The target is an XRE family transcriptional regulator from Spirochaetota.

Target sequence: MKNREIGQAIKELRLQKNMTQEELIEKADLSRSQLYYIESGRRTPRLPTIYSICAALELTFLEFVHYLYRYSPTSSTPSISSIDAPGATIG

Starting binder sequence: MSIEERLEELKKEIIELLKEIAEKDSVEKYKKKLESEDYDGIIFALMYLASMVKSPENIKKFKKIAKKMAEIEEEQ

Predicted complex (target, then binder):
Amino acid sequence: MKNREIGQAIKELRLQKNMTQEELIEKADLSRSQLYYIESGRRTPRLPTIYSICAALELTFLEFVHYLYRYSPTSSTPSISSIDAPGATIG
Amino acid sequence: MSIEERLEELKKEIIELLKEIAEKDSVEKYKKKLESEDYDGIIFALMYLASMVKSPENIKKFKKIAKKMAEIEEEQ
Repeated sequence: MKNREIGQAIKELRLQKNMTQEELIEKADLSRSQLYYIESGRRTPRLPTIYSICAALELTFLEFVHYLYRYSPTSSTPSISSIDAPGATIG
Repeated sequence: MSIEERLEELKKEIIELLKEIAEKDSVEKYKKKLESEDYDGIIFALMYLASMVKSPENIKKFKKIAKKMAEIEEEQ
């Protein structure tokens, strides 16, 4: 797994929801530079940052990772509820 | 316990779960990443584990590990 693949998945999911970068920045409580470096693959996001992005995209962390490894499923949703954690943040 | 000690324990937990579910070559790959990199190695190993866990027991182990890592990162 590479930083480029993580950032690409975030960008793809954001675009699928018709979100701008500004909307994701606001929903995930990020800075513009954080998202820029993450989507361009220049920086590995920290785990709390990944959780915030997942929450903004309405995904659990595990659903996000399964999307990442399946790379945009053609016939099914990226939701795998049997293995998800509630929310993308820790308690 | 210090942040460094908590990270070393977490790395051991990650390796143990990798050995349960991953191929030998993958275990060695992530073991080397954990030895040479701090947070990046852990994040990449967790992403890989999340893609591999299937049983309820292993999902639970993974979630505990991921929670510990997130807590450590929030404290820094």

All structures and all changes in binding described here are computational predictions, and none has been confirmed by measurement.

## Mutant 1: E71K

E71K is level with the starting design by the score. Binder Glu71, in helix 4, makes no lasting contact with the target, and neither does the lysine that replaces it. Reversing the charge seems to matter little at this position, and the starting design is kept.

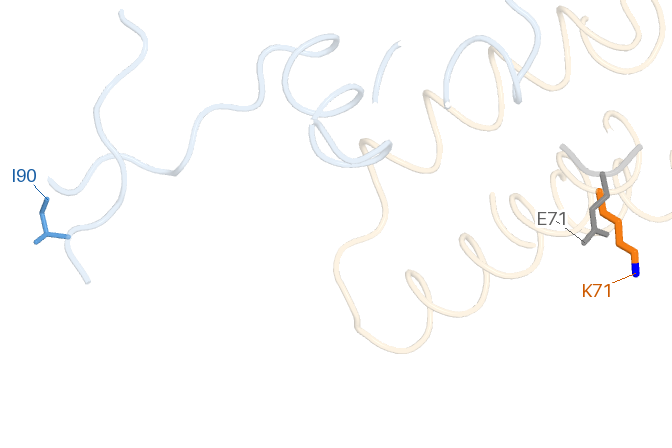
E71K near target Ile90, with the old side chain in gray, the new one in orange and target residues in blue. Throughout, dashed lines are the polar contacts of just the one model drawn; only those that persist from model to model count as bonds in the text.

## Mutant 2: L46F

By the score, L46F is inferior to the starting design. Binder Leu46, in helix 3, only grazes target Leu47, and with phenylalanine there the binder cannot be placed reliably on the target. A rigid aromatic ring may fit this spot less well than a branched aliphatic side chain.

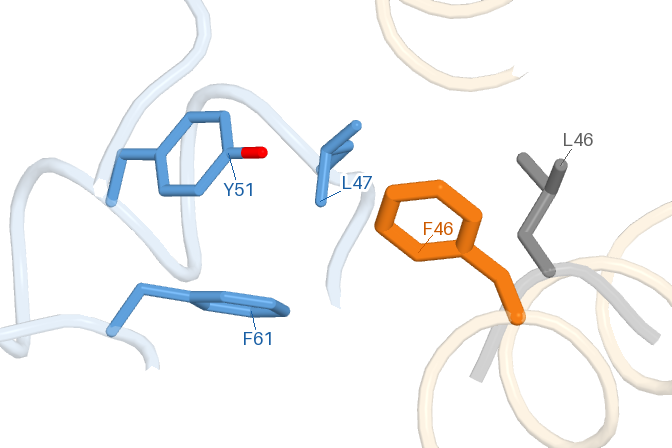
L46F with target Leu47, Tyr51 and Phe61.

## Mutant 3: A50H

A50H is far inferior by the score. Binder Ala50, in helix 3, rests against target Val65, and its backbone forms a hydrogen bond with target His66. The mutant yields no dependable complex. Where a helix lies this close to the target, there is probably room for a methyl group but not for an imidazole ring.

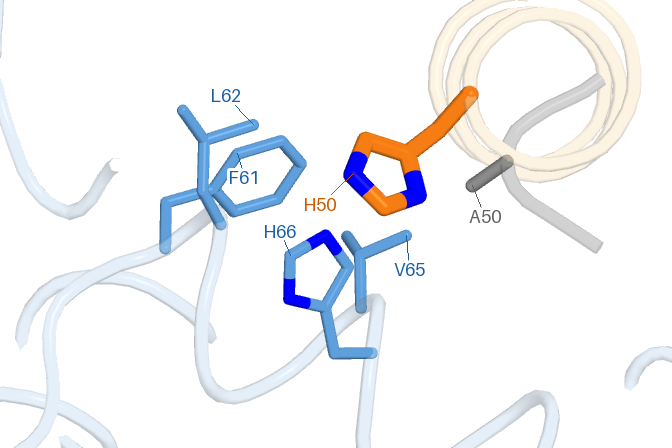
A50H among target Phe61, Leu62, Val65 and His66.

## Mutant 4: D40N

The score puts D40N far below the starting design. Binder Asp40, in helix 3, makes only light contact with Thr44 in a target loop, yet the mutant's binding mode is uncertain. Asparagine keeps the size of aspartate while removing its charge, so the carboxylate may matter more than that light contact suggests.

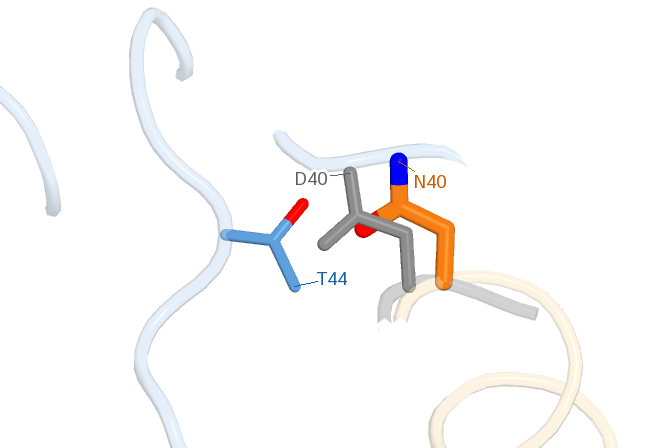
D40N beside target Thr44.

## Mutant 5: K63I

K63I proves inferior by the score. Binder Lys63, in helix 4, brushes target Leu62. Isoleucine might seem a natural partner for a leucine, but the mutant has no well-defined position on the target. The original contact is too slight to explain this.

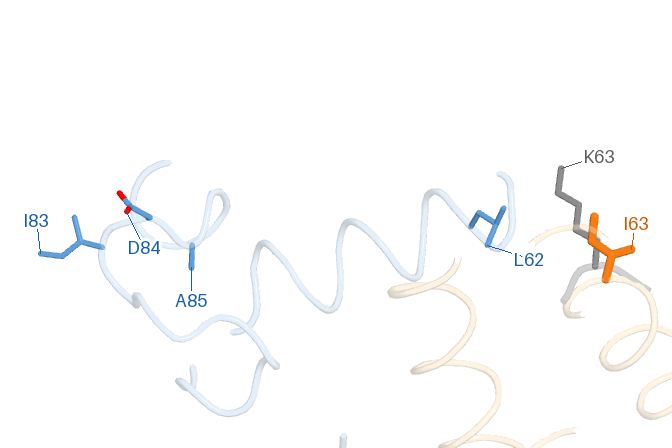
K63I with target Leu62, Ile83, Asp84 and Ala85.

## Mutant 6: Y48P

Y48P is far inferior to the starting design by the score. Binder Tyr48 lies against target Tyr69, whereas the proline mutant gives no trustworthy complex. Proline removes the aromatic ring and also lacks the backbone NH needed for helical hydrogen bonding. It may therefore distort helix 3, which carries much of the interface.

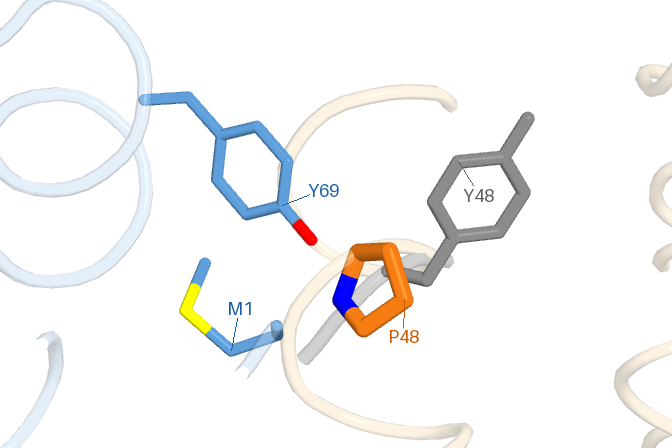
Y48P near target Met1 and Tyr69, with the mutant laid onto the earlier design's pose.

## Mutant 7: F44H + L46H

Together, F44H + L46H give a mutant that is far inferior by the score. Binder Phe44 covers target Met1, Lys2 and Ile6, while binder Leu46 just reaches target Leu47. With two histidines, no convincing complex emerges. Polar rings are probably poor substitutes in these largely nonpolar surroundings, although the loss cannot be assigned to either mutation.

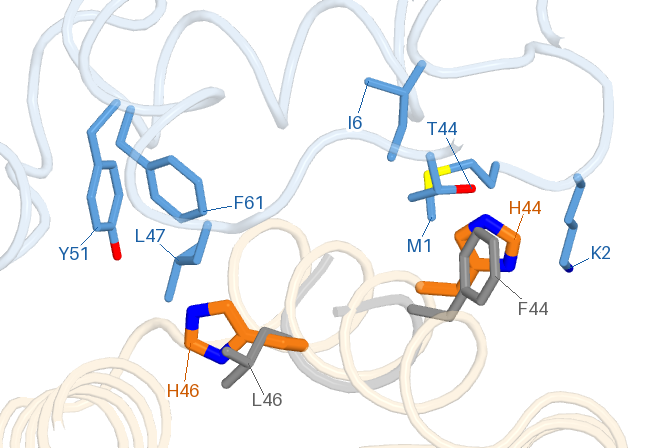
F44H + L46H with target Met1, Lys2, Ile6, Thr44, Leu47, Tyr51 and Phe61.

## Mutant 8: A50E

By the score, A50E is far inferior. The contacts of binder Ala50 with target Val65 and His66 again give way to an uncertain binding mode. Glutamate and histidine differ in chemistry, but both are much larger and more polar than alanine, suggesting that the site is cramped and unsuited to polar groups.

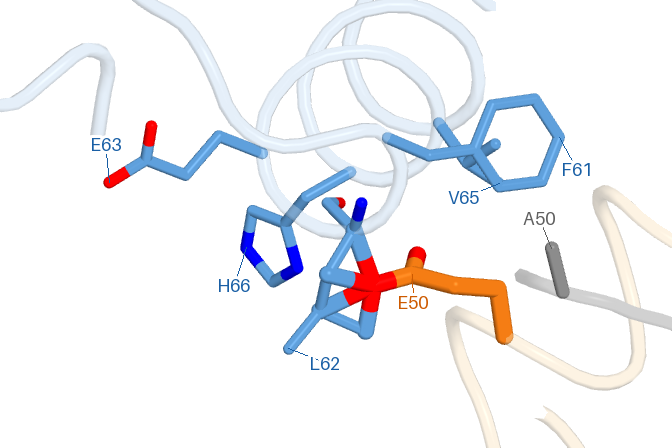
A50E among target Phe61, Leu62, Glu63, Val65 and His66.

## Mutant 9: E74D

E74D scores as inferior to the starting design. Binder Glu74, near the end of helix 4, leans on target Pro48, and the aspartate mutant cannot be positioned with confidence. The charge is unchanged, so the shorter reach of aspartate or its weaker preference for helices may be responsible.

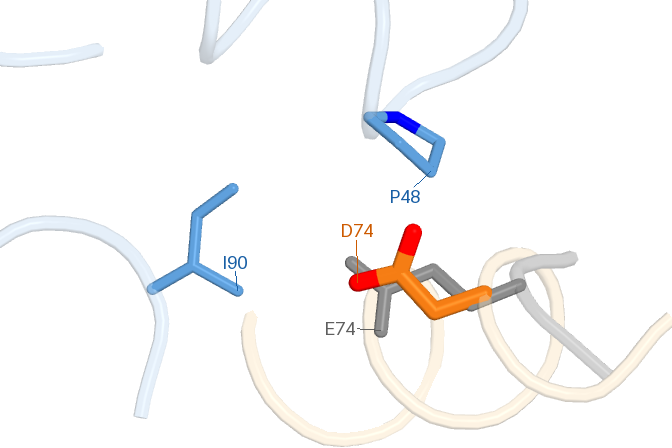
E74D with target Pro48 and Ile90.

## Mutant 10: S26G

S26G is superior by the score and becomes the best design so far. Neither serine nor glycine at this position in binder helix 2 has a persistent contact with the target, so contacts do not explain the gain. Glycine permits backbone angles that other residues disfavor and might ease the local fold. S26G is carried forward.

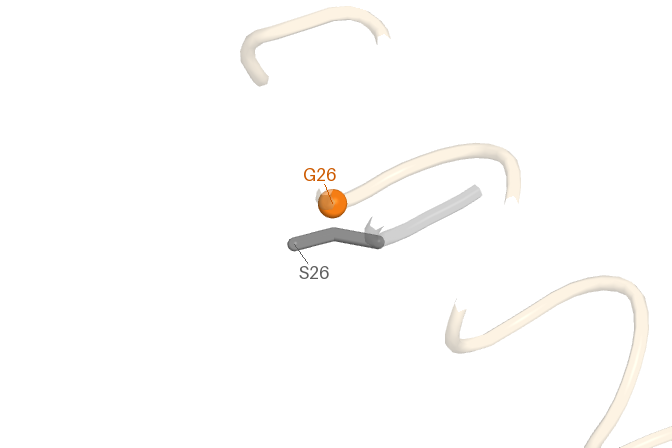
S26G, with no target residue close enough to be drawn.

## Mutant 11: D25K

Against the best design so far, D25K is inferior by the score. Binder position 25, in helix 2, stays clear of the target as either aspartate or lysine. Elsewhere, however, binder Met47 loses its contact with target Ile6. The charge reversal may act indirectly, by shifting how the binder's helices sit together.

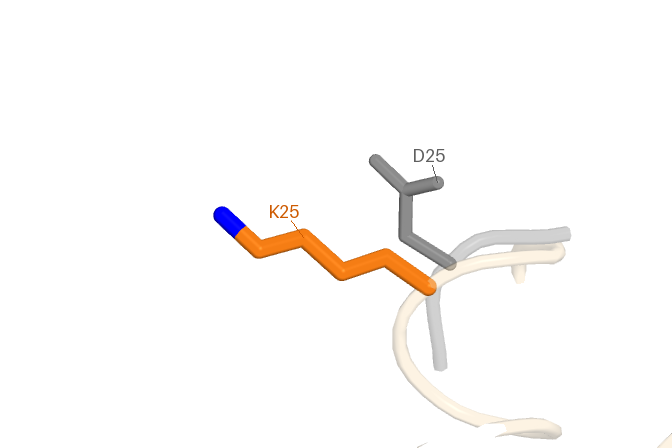
D25K, which has no target residue near enough to show.

## Mutant 12: L46F + Y48F

L46F + Y48F is far inferior by the score. In the best design so far, binder Leu46 skims target Leu47 and binder Tyr48 meets target Tyr69; the double mutant has no reliable placement. L46F was already unfavorable in the starting design. Removing the tyrosine hydroxyl may add to the cost, but Y48F is not tested alone.

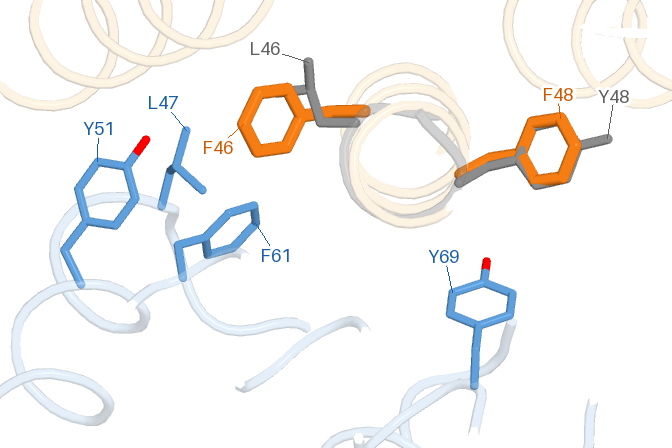
L46F + Y48F with target Leu47, Tyr51, Phe61 and Tyr69, the mutant laid onto the earlier design's pose.

## Mutant 13: K29Y + A66G

The score rates K29Y + A66G far inferior to the best design so far. Binder Lys29, in helix 2, has no stable target contact, while binder Ala66, in helix 4, lightly touches target Leu47 and Tyr51. The mutant's complex is poorly determined. A glycine within helix 4 could loosen it, though the two mutations are not separated here.

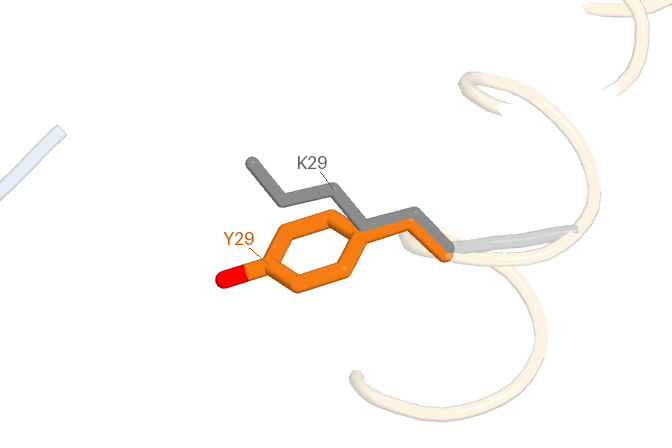
K29Y, with the mutant laid onto the earlier design's pose and no target residue close enough to be drawn.

## Mutant 14: M52R

M52R comes out inferior by the score. Although it lies in binder helix 3, position 52 does not engage the target as methionine or as arginine. Nearby, binder Met47 parts from target Ile6, and binder Tyr48 from target Tyr69. Replacing a nonpolar side chain with a charged one may disturb the seating of this helix.

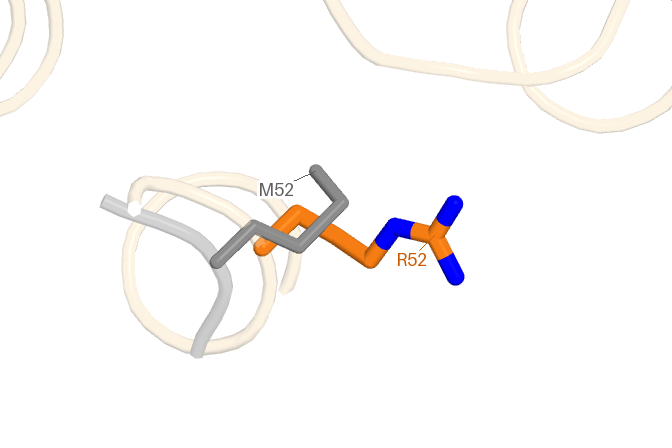
M52R, with no target residue within drawing distance.

## Mutant 15: M47L + A70I

M47L + A70I is far superior by the score and becomes the best design so far. In helix 3, binder Met47 contacts target Ile6, Ile50 and Phe61; leucine keeps Ile6 and Phe61 and trades Ile50 for Leu68. In helix 4, binder Ala70 contacts target Leu47 and Pro48, and the larger isoleucine reaches Tyr51 as well.

Both mutations put branched aliphatic side chains against nonpolar target surfaces, plausibly filling them more snugly. The gain belongs to the pair, since neither is tested alone, and both are carried forward.

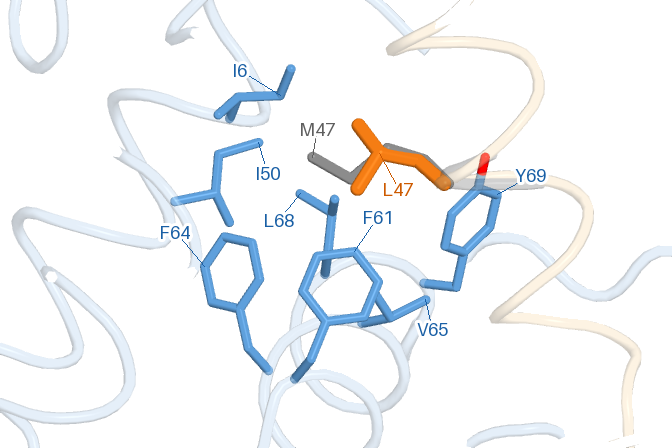
M47L among target Ile6, Ile50, Phe61, Phe64, Val65, Leu68 and Tyr69.

## Mutant 16: I70L

By the score, I70L is superior to the best design so far and takes its place. Leucine at binder position 70 meets the same target residues as isoleucine: Leu47, Pro48 and Tyr51. Binder Leu46 now settles against target Leu47, while binder Glu73 loses its hydrogen bond to that residue's backbone.

Leucine branches farther from the backbone than isoleucine and is more comfortable in a helix. The improved fit this may allow appears to outweigh the lost hydrogen bond.

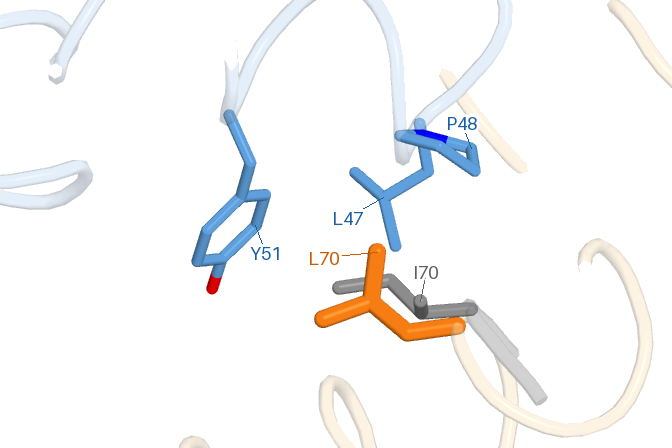
I70L against target Leu47, Pro48 and Tyr51.

## Mutant 17: K29Y + A50G

K29Y + A50G is about equal by the score, so the best design so far is retained. Binder position 29 remains out of contact. Binder Ala50 sits against target Phe61 and Val65, whereas glycine only grazes target Leu62 and Val65, and binder Ile59 loses touch with target Leu62. In this pairing, position 50 tolerates a smaller residue, consistent with crowding as the problem for histidine and glutamate.

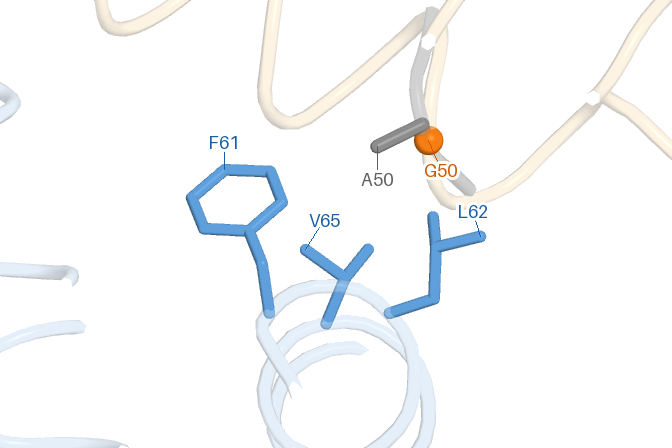
A50G with target Phe61, Leu62 and Val65.

## Mutant 18: E23S + K29Y

E23S + K29Y is inferior by the score and is not kept. Neither binder position 23, in a loop, nor position 29 contacts the target steadily before or after mutation. Binder Ile59 again separates from target Leu62. That loss is common to this mutant and the previous one, so it does not by itself explain their different outcomes.

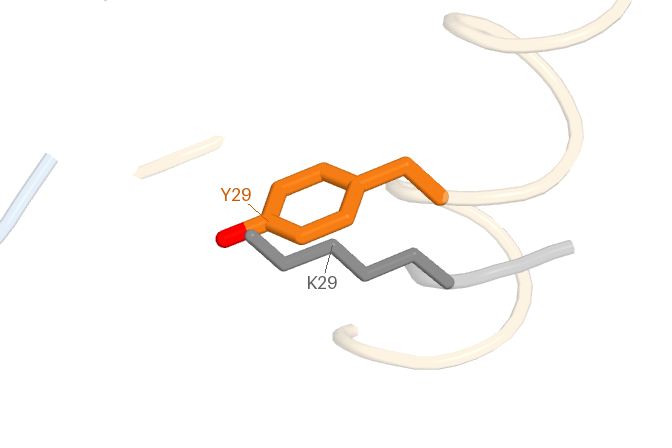
K29Y, with no target residue near enough to appear.

## The final design

The best design overall is mutant 16, which differs from the start by S26G + M47L + A70L. It is far superior to the starting design by the score, and its interface is predicted with confidence.

Final binder sequence: MSIEERLEELKKEIIELLKEIAEKDGVEKYKKKLESEDYDGIIFALLYLASMVKSPENIKKFKKIAKKMLEIEEEQ

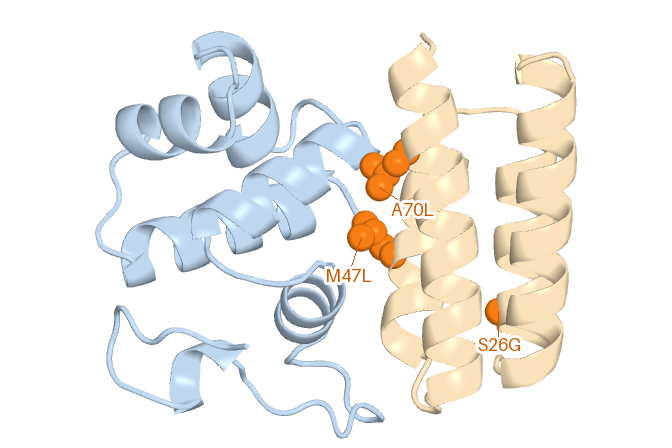
The whole final complex, with the target in pale blue, the binder in pale orange and the side chains that differ from the start as orange spheres.

## What the target wants from a binder

The predictions favor a largely nonpolar face built from binder helices 3 and 4. The best combination has leucine at binder position 47, against target Ile6, Phe61 and Leu68, and leucine at position 70, against target Leu47, Pro48 and Tyr51. Binder Ile43, Leu46 and Met69 also gather around target Leu47. Binder Phe44 covers the target's N-terminal residues, Phe62 meets target Phe61 and Leu62, and Ile59 adds to the contact with Leu62. Binder position 50, facing target Phe61 and Val65, calls for a small residue such as alanine.

Polar contacts complete the modelled interface. Binder Asp40 forms a hydrogen bond with target Thr44, and even asparagine is a poor substitute. Binder Glu73 forms a salt bridge with target Arg46, against which binder Tyr39 also rests, and binder Ser51 meets target Tyr69.

The predictions disfavor large polar residues at binder position 50, aromatic rings at 46, proline at 48, isoleucine at 63 and aspartate at 74. Positions without target contacts also need care: glycine is favored at 26, whereas lysine at 25 and arginine at 52 are each predicted to weaken binding.